Nanobody variants against a Chloroflexota nucleotidyltransferase domain-containing protein

Target sequence: MRGRRVENAPEGNRLLERQTLLEQELRRVVEALRGSGTQLIVLFGSAARGEIAPWSDLDIIVVLDSELSFIKRLGWLYERIQPRVGLDLLAYTPQEFEAIRQRPFIRQAMEEGKVLYEARSNP

Starting nanobody, numbered sequentially rather than by an antibody scheme: EVQLAESGGGLVEPGGSLRLSCAASGRTISGLNLGWGRQAPGKQRELVATIGTKGIMLYVDSVKGRFTISRDNAKNTVYLQMNSLKPEDTAVYYCNAVDPRGSPGGDQSWGQGTQVTVSS

Backbone model:
């Protein structure tokens, strides 16, 4: 193997690679959860605001049908997604989400958020 | 097979501002990651800003807080707002597009560039 002279400066190469990996990770998250009773997936936090640092996790809200307890639900999600970048999940059932929708933290997250997936009207 | 055409370059004093535009044709940009790179004489091309299909924006440290990338999918256009310009920002600026479904660092499309000169 040889060291490579890249077309872009080293910082630019990391930026390009990072953007590609983030985009692929977001697509992977959506594909992993589509068809599992998922109603909504929203990216929020620093990434949604364009303030992401290289080491920052992606913050994602998932609203999905689940009979699992909160902790087991997160374990299931992480196992199903197999994240390749830092990923912080908030996972609610639709009933739980309605109960917390008006809390200031959730309102802010939804205002700044980018919808990655939203189920159509339930068939 | 996206074609990219930059505009908005020019001569500006230090501390000034410019807005670059990049018109895309051949396909819609809605599914593409977009960016801006620059190349000064004798230096490697440097990608300075990118914006993903869902609006995630990344910047290199040297321009963070001064440059803002944005996209308007309806107009098939990407922008770079450059504020607080420094002589070190003098370069040819290139618009960039990457299909995120491809390999990381895979095929990139570049425009032909627009000159930005920051001179006292």
């Amino acid at each position: 193997m040889r060291g490579r002279r890249v077309e872009n400066a080293p910082e630019g190469n990391r930026l390009l690679e990072r953007q590609t990996l983030l985009e692929q990770e977001l697509r992977r998250v959506v594909e992993a959860l589509r068809g599992s009773g998922t109603q909504l997936i929203v990216l929020f936090g620093s990434a949604a605001r364009g303030e992401i640092a290289p080491w920052s996790d992606l913050d994602i809200i998932v609203v999905l049908d689940s009979e699992l307890s909160f902790i087991k639900r997160l374990g299931w999600l992480y196992e199903r997604i197999q994240p390749r970048v830092g990923l912080d999940l908030l996972a609610y059932t639709p009933q739980e989400f309605e109960a917390i929708r008006q809390r200031p933290f959730i309102r802010q997250a939804m205002e700044e958020g980018k919808v990655l997936y939203e189920a159509r009207s339930n068939p | 097979e996206v074609q990219l055409a930059e505009s908005g370059g020019g001569l500006v004093e230090p501390g000034g501002s410019l807005r670059l535009s990049c018109a895309a044709s051949g396909r819609t940009i809605s599914g593409l990651n977009l960016g801006w790179g620059r190349q000064a004489p004798g230096k490697q091309r440097e990608l300075v800003a990118t914006i993903g299909t869902k609006g995630i924006m990344l910047y290199v440290d040297s321009v963070k807080g001064r440059f803002t990338i944005s996209r308007d999918n309806a107009k098939n256009t990407v922008y770079l707002q450059m504020n607080s310009l420094k002589p070190e920002d003098t370069a040819v600026y290139y618009c960039n597009a990457v299909d995120p479904r491809g390999s990381p660092g895979g095929d990139q499309s570049w425009g032909q560039g627009t000159q930005v000169t920051v001179s006292s």

All structures and binding outcomes here are computed predictions, with no experimental measurements behind them.

1. Y59W replaced a CDR2 tyrosine that only grazed target L15 and G50. The swap was predicted to render the binder less potent than the template (the best design so far, here the starting nanobody). W59 settled against G50, so the contacts did not explain the loss.

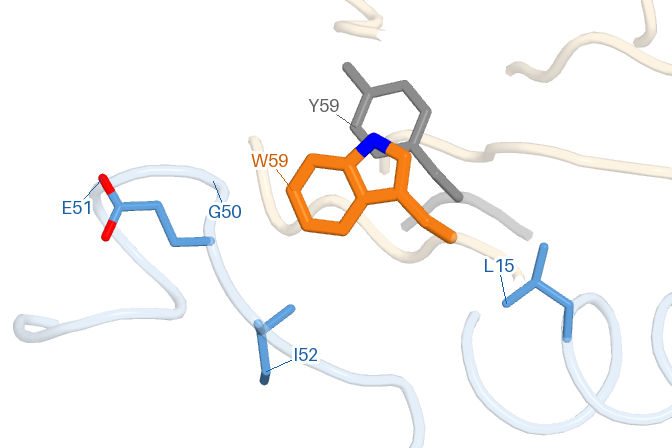
Y59W beside target L15, G50, E51 and I52, with the old side chain gray, the new one orange and target residues blue. Dashes in these pictures mark polar contacts in a single prediction; a bond that most other predictions lack is treated as absent in the text.

2. T50Q changed a CDR2 threonine that lay against target L15 and Q19 and hydrogen-bonded to Q19. Binding was expected to be weaker than the template's. Q50 kept both packing contacts but lost the hydrogen bond, and its longer side chain may have fitted poorly so near the helix.

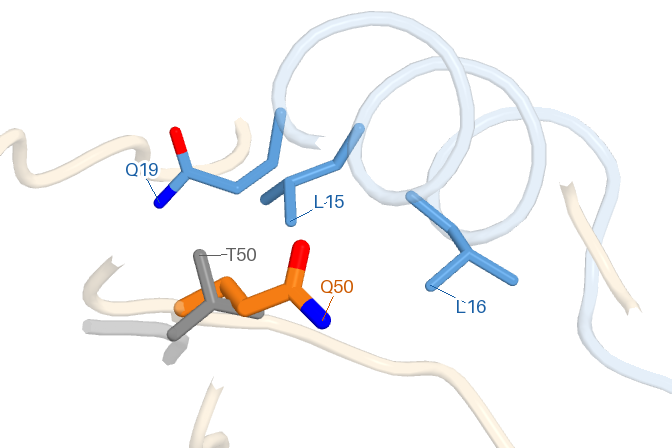
T50Q with target L15, L16 and Q19.

3. N33F+I56V altered N33 in CDR1, which touched target Q19 and E23, and I56 in CDR2, which touched target L43 and made a backbone hydrogen bond to Q19. With both in place, predicted binding rose, and this variant became the template. F33 added target T20, while V56 kept the backbone bond and left L43. The gain came despite lost hydrogen bonds from binder T50 to target Q19 and from CDR3 to target Q24. An aromatic ring covering more of the helix may have helped, but neither swap was tried alone.

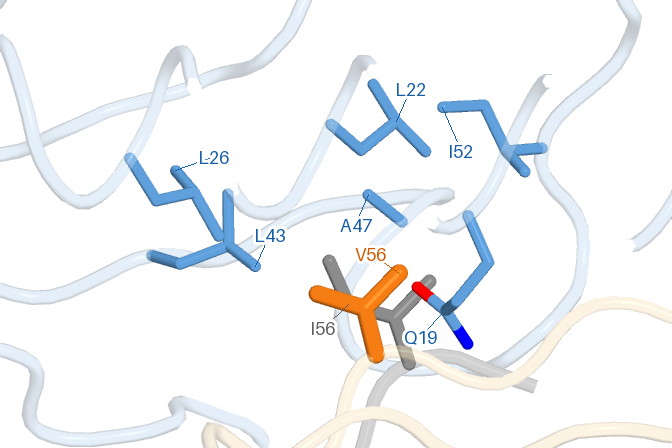
I56V among target Q19, L22, L26, L43, A47 and I52.

4. K54Y replaced a CDR2 lysine that rested only on target L116. Modelled affinity rose, and the swap joined N33F and I56V in the template. Y54 kept L116, on a strand, and added E23, L26, R27 and V30 on the neighbouring helix. Its ring probably filled this partly hydrophobic space better than a flexible, charged lysine.

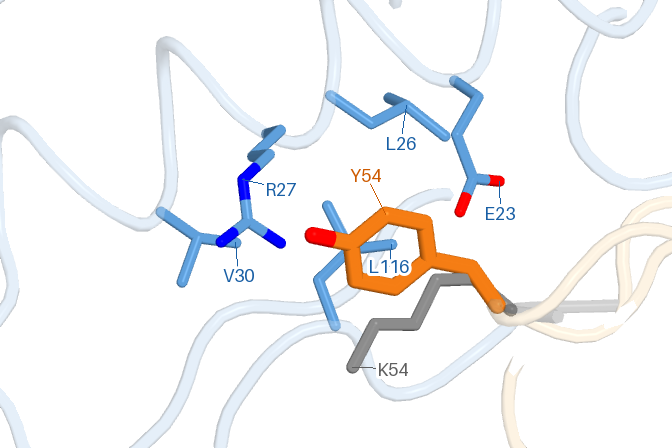
K54Y with target E23, L26, R27, V30 and L116.

5. I51K+G55T changed two CDR2 residues that lightly brushed target Q19 and K114, respectively. The predicted outcome was a large loss, and no reliable bound structure emerged. Position 51 usually faces the nanobody core, where a charge is costly, and a turn glycine often takes angles that threonine resists. Either swap could have distorted the loop.

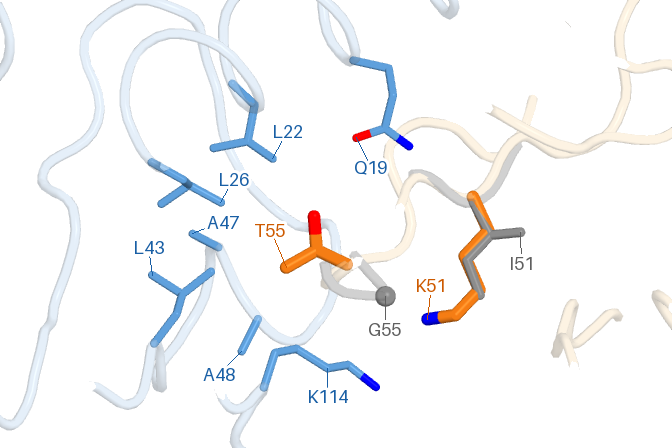
G55T and I51K, laid onto the earlier design's pose, with target Q19, L22, L26, L43, A47, A48 and K114.

6. G52E+T53V also fell in CDR2. G52 skimmed target Q19 and E23, while T53 pressed against E23 and hydrogen-bonded to it through both backbone and side chain. The pair was predicted to make the binder far less potent, and the complex could not be modelled with confidence. Valine lacks threonine's hydroxyl, and E52 would have put bulk and negative charge near target E23, so either might have been responsible.

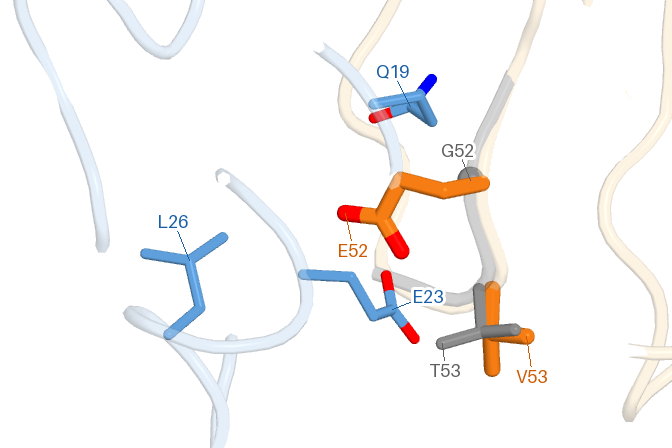
G52E and T53V, laid onto the earlier design's pose, with target Q19, E23 and L26.

7. G105Y put a ring at a CDR3 position with no lasting target contact. Expected binding was about on par with the template's, which was retained. Y105 found no steady partner either. Binder T53 lost its backbone bond to target E23 and binder Y54 lost target R27, apparently at little cost.

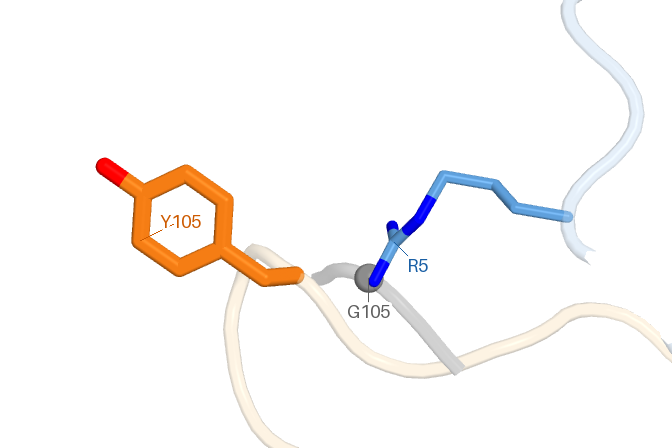
G105Y near target R5, with the old binder laid onto the new pose.

8. S103G removed a CDR3 side chain that had no consistent hold on the target. Computed binding stayed roughly level, and the swap was not kept. G103 also stayed clear, suggesting that this stretch of loop contributed little.

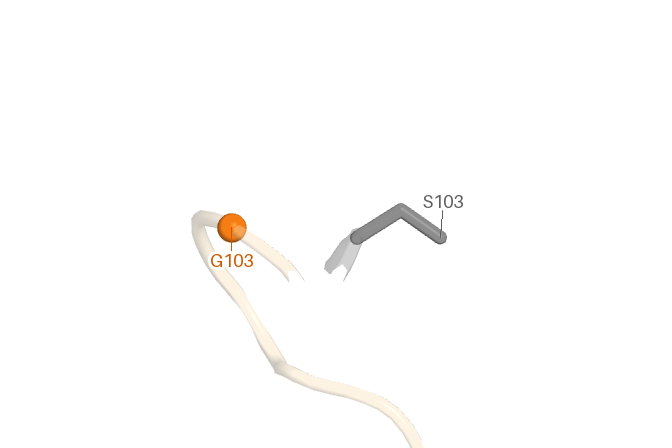
S103G, with the old binder laid onto the new pose and no target residue close enough to draw.

9. Y54I+L58A shrank two CDR2 residues. Y54 had touched target E23, L26, R27, V30 and L116, and L58 had touched target L15, R18, Q19 and G50. Predicted affinity fell sharply. I54 reached only E23 and L26, and A58 only L15. The smaller side chains probably left both patches underfilled, though their shares of the loss could not be separated.

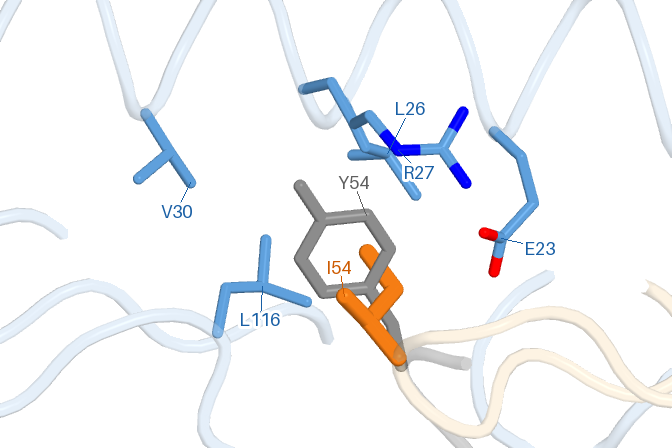
Y54I with target E23, L26, R27, V30 and L116.

10. P100S replaced a CDR3 proline that had no persistent target contact in the template. The modelled outcome was essentially no change, and the template stood. S100 just grazed target E23 and R27, probably too lightly to matter.

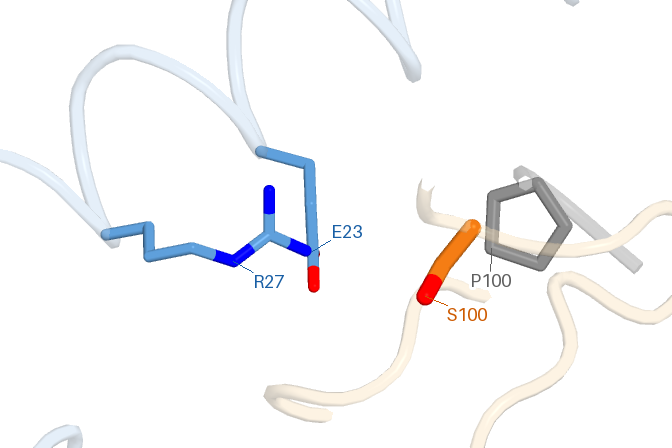
P100S near target E23 and R27.

11. I51F+Y54W enlarged I51, which brushed target Q19, and Y54, which bridged the target helix and L116. The pair was predicted to render the binder less potent. F51 still only brushed Q19. W54 lost V30 but hydrogen-bonded to the backbone of L116, and binder T50 regained its bond to Q19. A poorer fit of the indole, or crowding of the nanobody core by F51, may have outweighed these bonds.

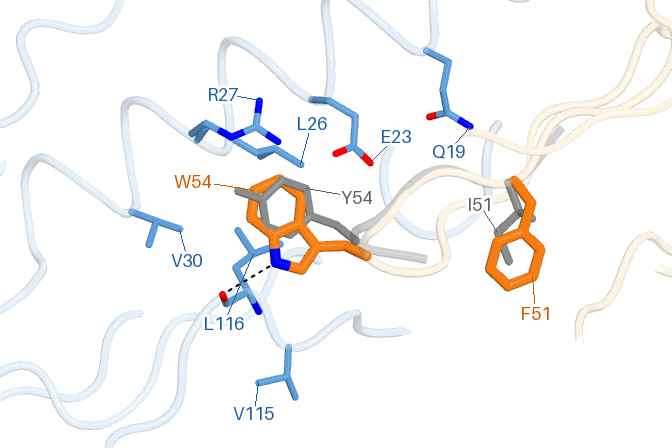
Y54W and I51F with target Q19, E23, L26, R27, V30, V115 and L116.

12. L58S made a single swap at the leucine lying against target L15, R18, Q19 and G50. Binding was expected to be weaker than the template's. S58 packed only against L15, although it gained a hydrogen bond to Q19. That bond apparently could not replace leucine's broad nonpolar contact, in keeping with the earlier variant containing L58A.

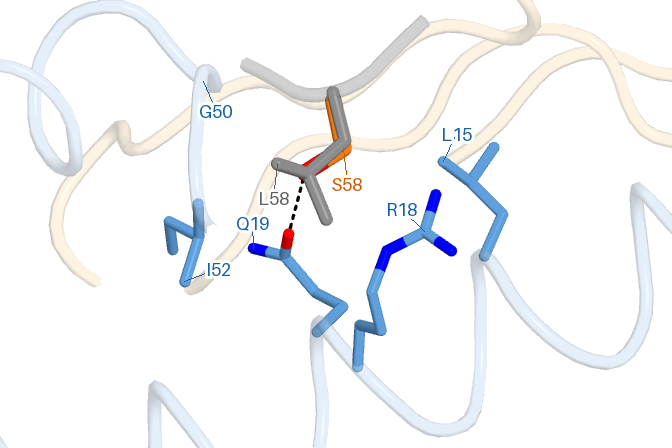
L58S with target L15, R18, Q19, G50 and I52.

13. V98I added one carbon to the CDR3 valine that rested on target L16. With it in place, predicted binding fell. I98 had no steady target contact, and binder T53 no longer packed against target E23. The extra bulk may have shifted how the binder sat on the helix.

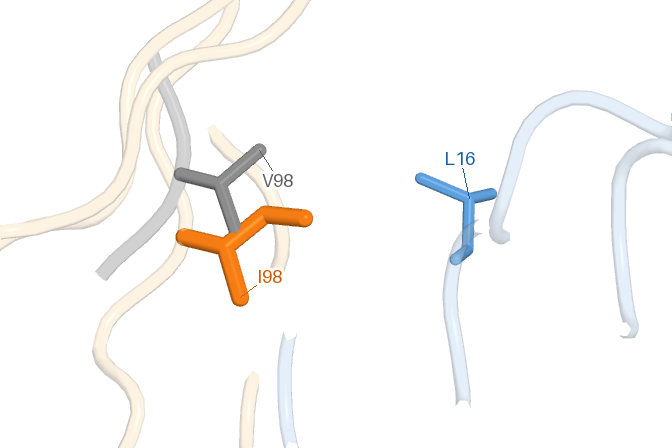
V98I beside target L16.

14. V56R+L58I changed V56, which touched target L22 and made a backbone bond to Q19, and L58, which covered the patch around target L15. Modelled affinity dropped steeply, with no dependable docked structure. Arginine may have been too large and charged for the hydrophobic site by L22, or isoleucine's branching may have spoiled the fit at 58.

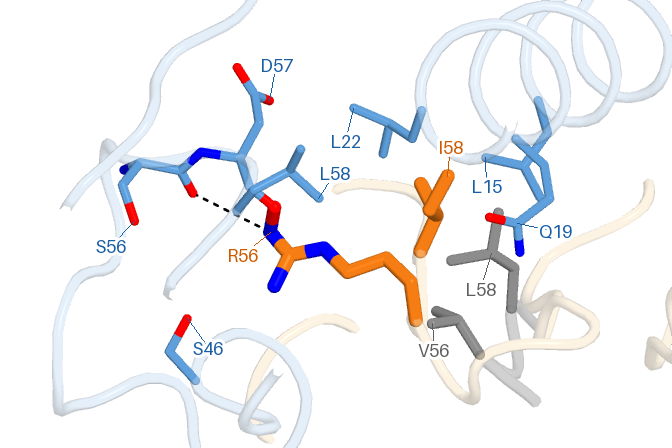
V56R and L58I with target L15, Q19, L22, S46, S56, D57 and L58.

15. Y54R+Y59L replaced the tyrosine spanning target E23, L26, R27, V30 and L116, and the one grazing target L15. The predicted outcome was a large loss. R54 gave up R27 and V30, L59 met target G50, and binder T53 lost its backbone bond to E23. Like the original lysine, arginine seemed a poor substitute for the ring, though Y59L may also have contributed.

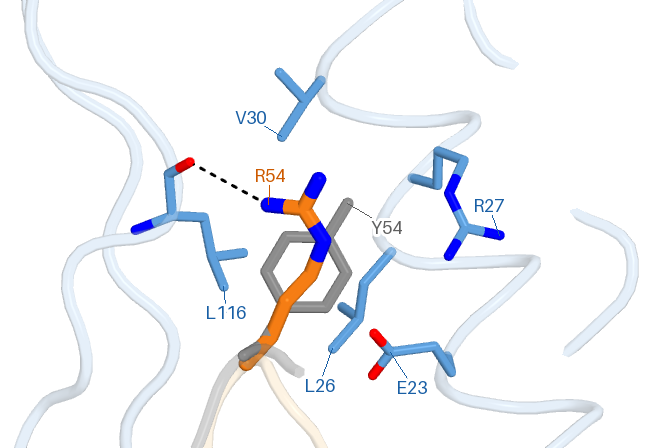
Y54R with target E23, L26, R27, V30 and L116.

16. F33L+V56S altered F33, which lay across target Q19, T20 and E23, and V56, next to target L22 and Q19. The pair was predicted to make the binder far less potent. Both positions kept their partners, and binder S56 and T50 each added a hydrogen bond to Q19, so the contacts offered no clear explanation. Burying less nonpolar surface was one possible cause.

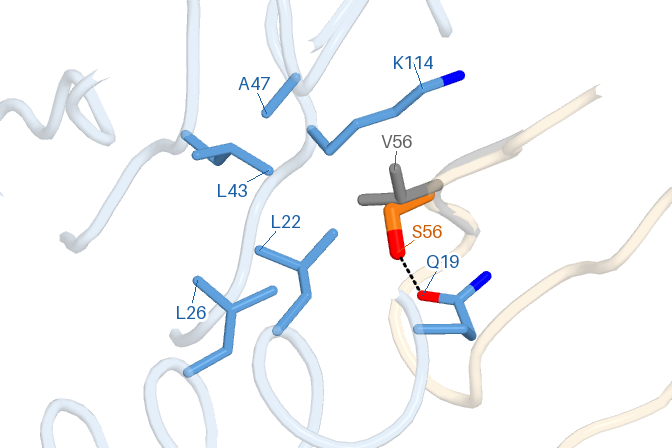
V56S with target Q19, L22, L26, L43, A47 and K114.

17. Y54F+V56F removed the hydroxyl from the tyrosine between the target helix and L116, and enlarged the valine beside target L22. Binding was expected to be much weaker than the template's. F54 lost V30, while F56 added target A47, I52 and L58. The new ring at 56 may have crowded its site despite touching more residues, or the hydroxyl at 54 may have mattered.

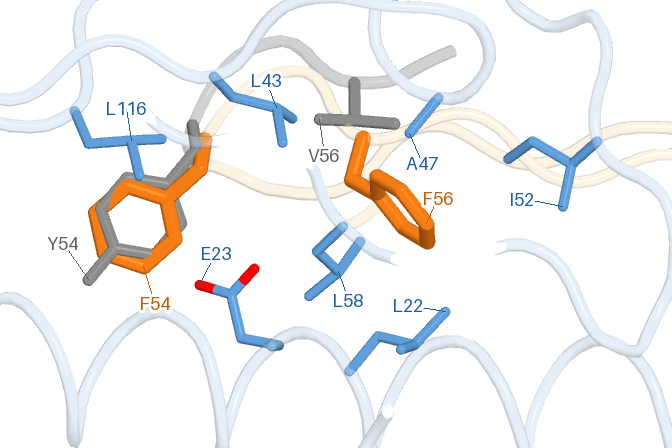
Y54F and V56F with target L22, E23, L43, A47, I52, L58 and L116.

The best design overall was variant 4, carrying N33F+K54Y+I56V. It had a confidently modelled interface and was predicted to bind far better than the starting nanobody.

Final sequence: EVQLAESGGGLVEPGGSLRLSCAASGRTISGLFLGWGRQAPGKQRELVATIGTYGVMLYVDSVKGRFTISRDNAKNTVYLQMNSLKPEDTAVYYCNAVDPRGSPGGDQSWGQGTQVTVSS

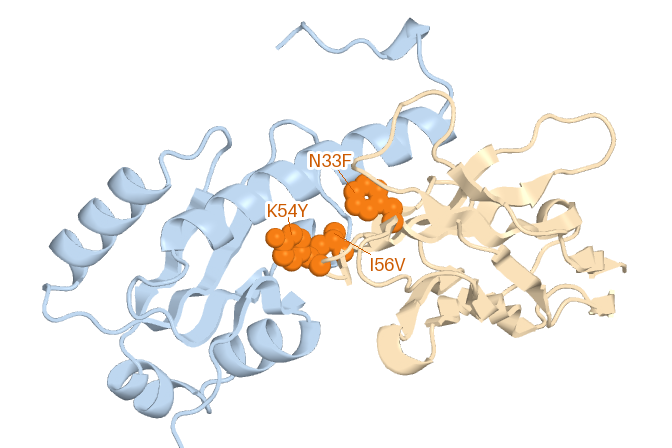
The whole final complex, with the target pale blue, the binder pale orange and side chains that differ from the start as orange spheres.

The predictions favored a binder that covered the target helix from E11 to V30, mainly with CDR2. Tyrosine at binder position 54, bridging that helix and target L116, gave the only gain traced to a single swap. Leucine suited 58, against target L15, R18, Q19 and G50. Phenylalanine at 33 over target Q19, T20 and E23 and a compact valine at 56 by target L22 were favored as a pair. The best design also kept small side chains close to the helix: T50 on target L15 and Q19, T53 hydrogen-bonding to target E23, and V98 on target L16.

The predictions argued against lengthening binder residues 50 or 98, tryptophan at 59, and trading nonpolar packing at 58 for a hydrogen bond. Variants that changed I51, G52, T53 or G55, or replaced F33, Y54 or V56, also fared worse, though always with two swaps at once. The swaps tried at CDR3 positions 100, 103 and 105 made little difference. Overall, well-fitted aromatic and aliphatic side chains appeared to count for more than extra hydrogen bonds to target Q19.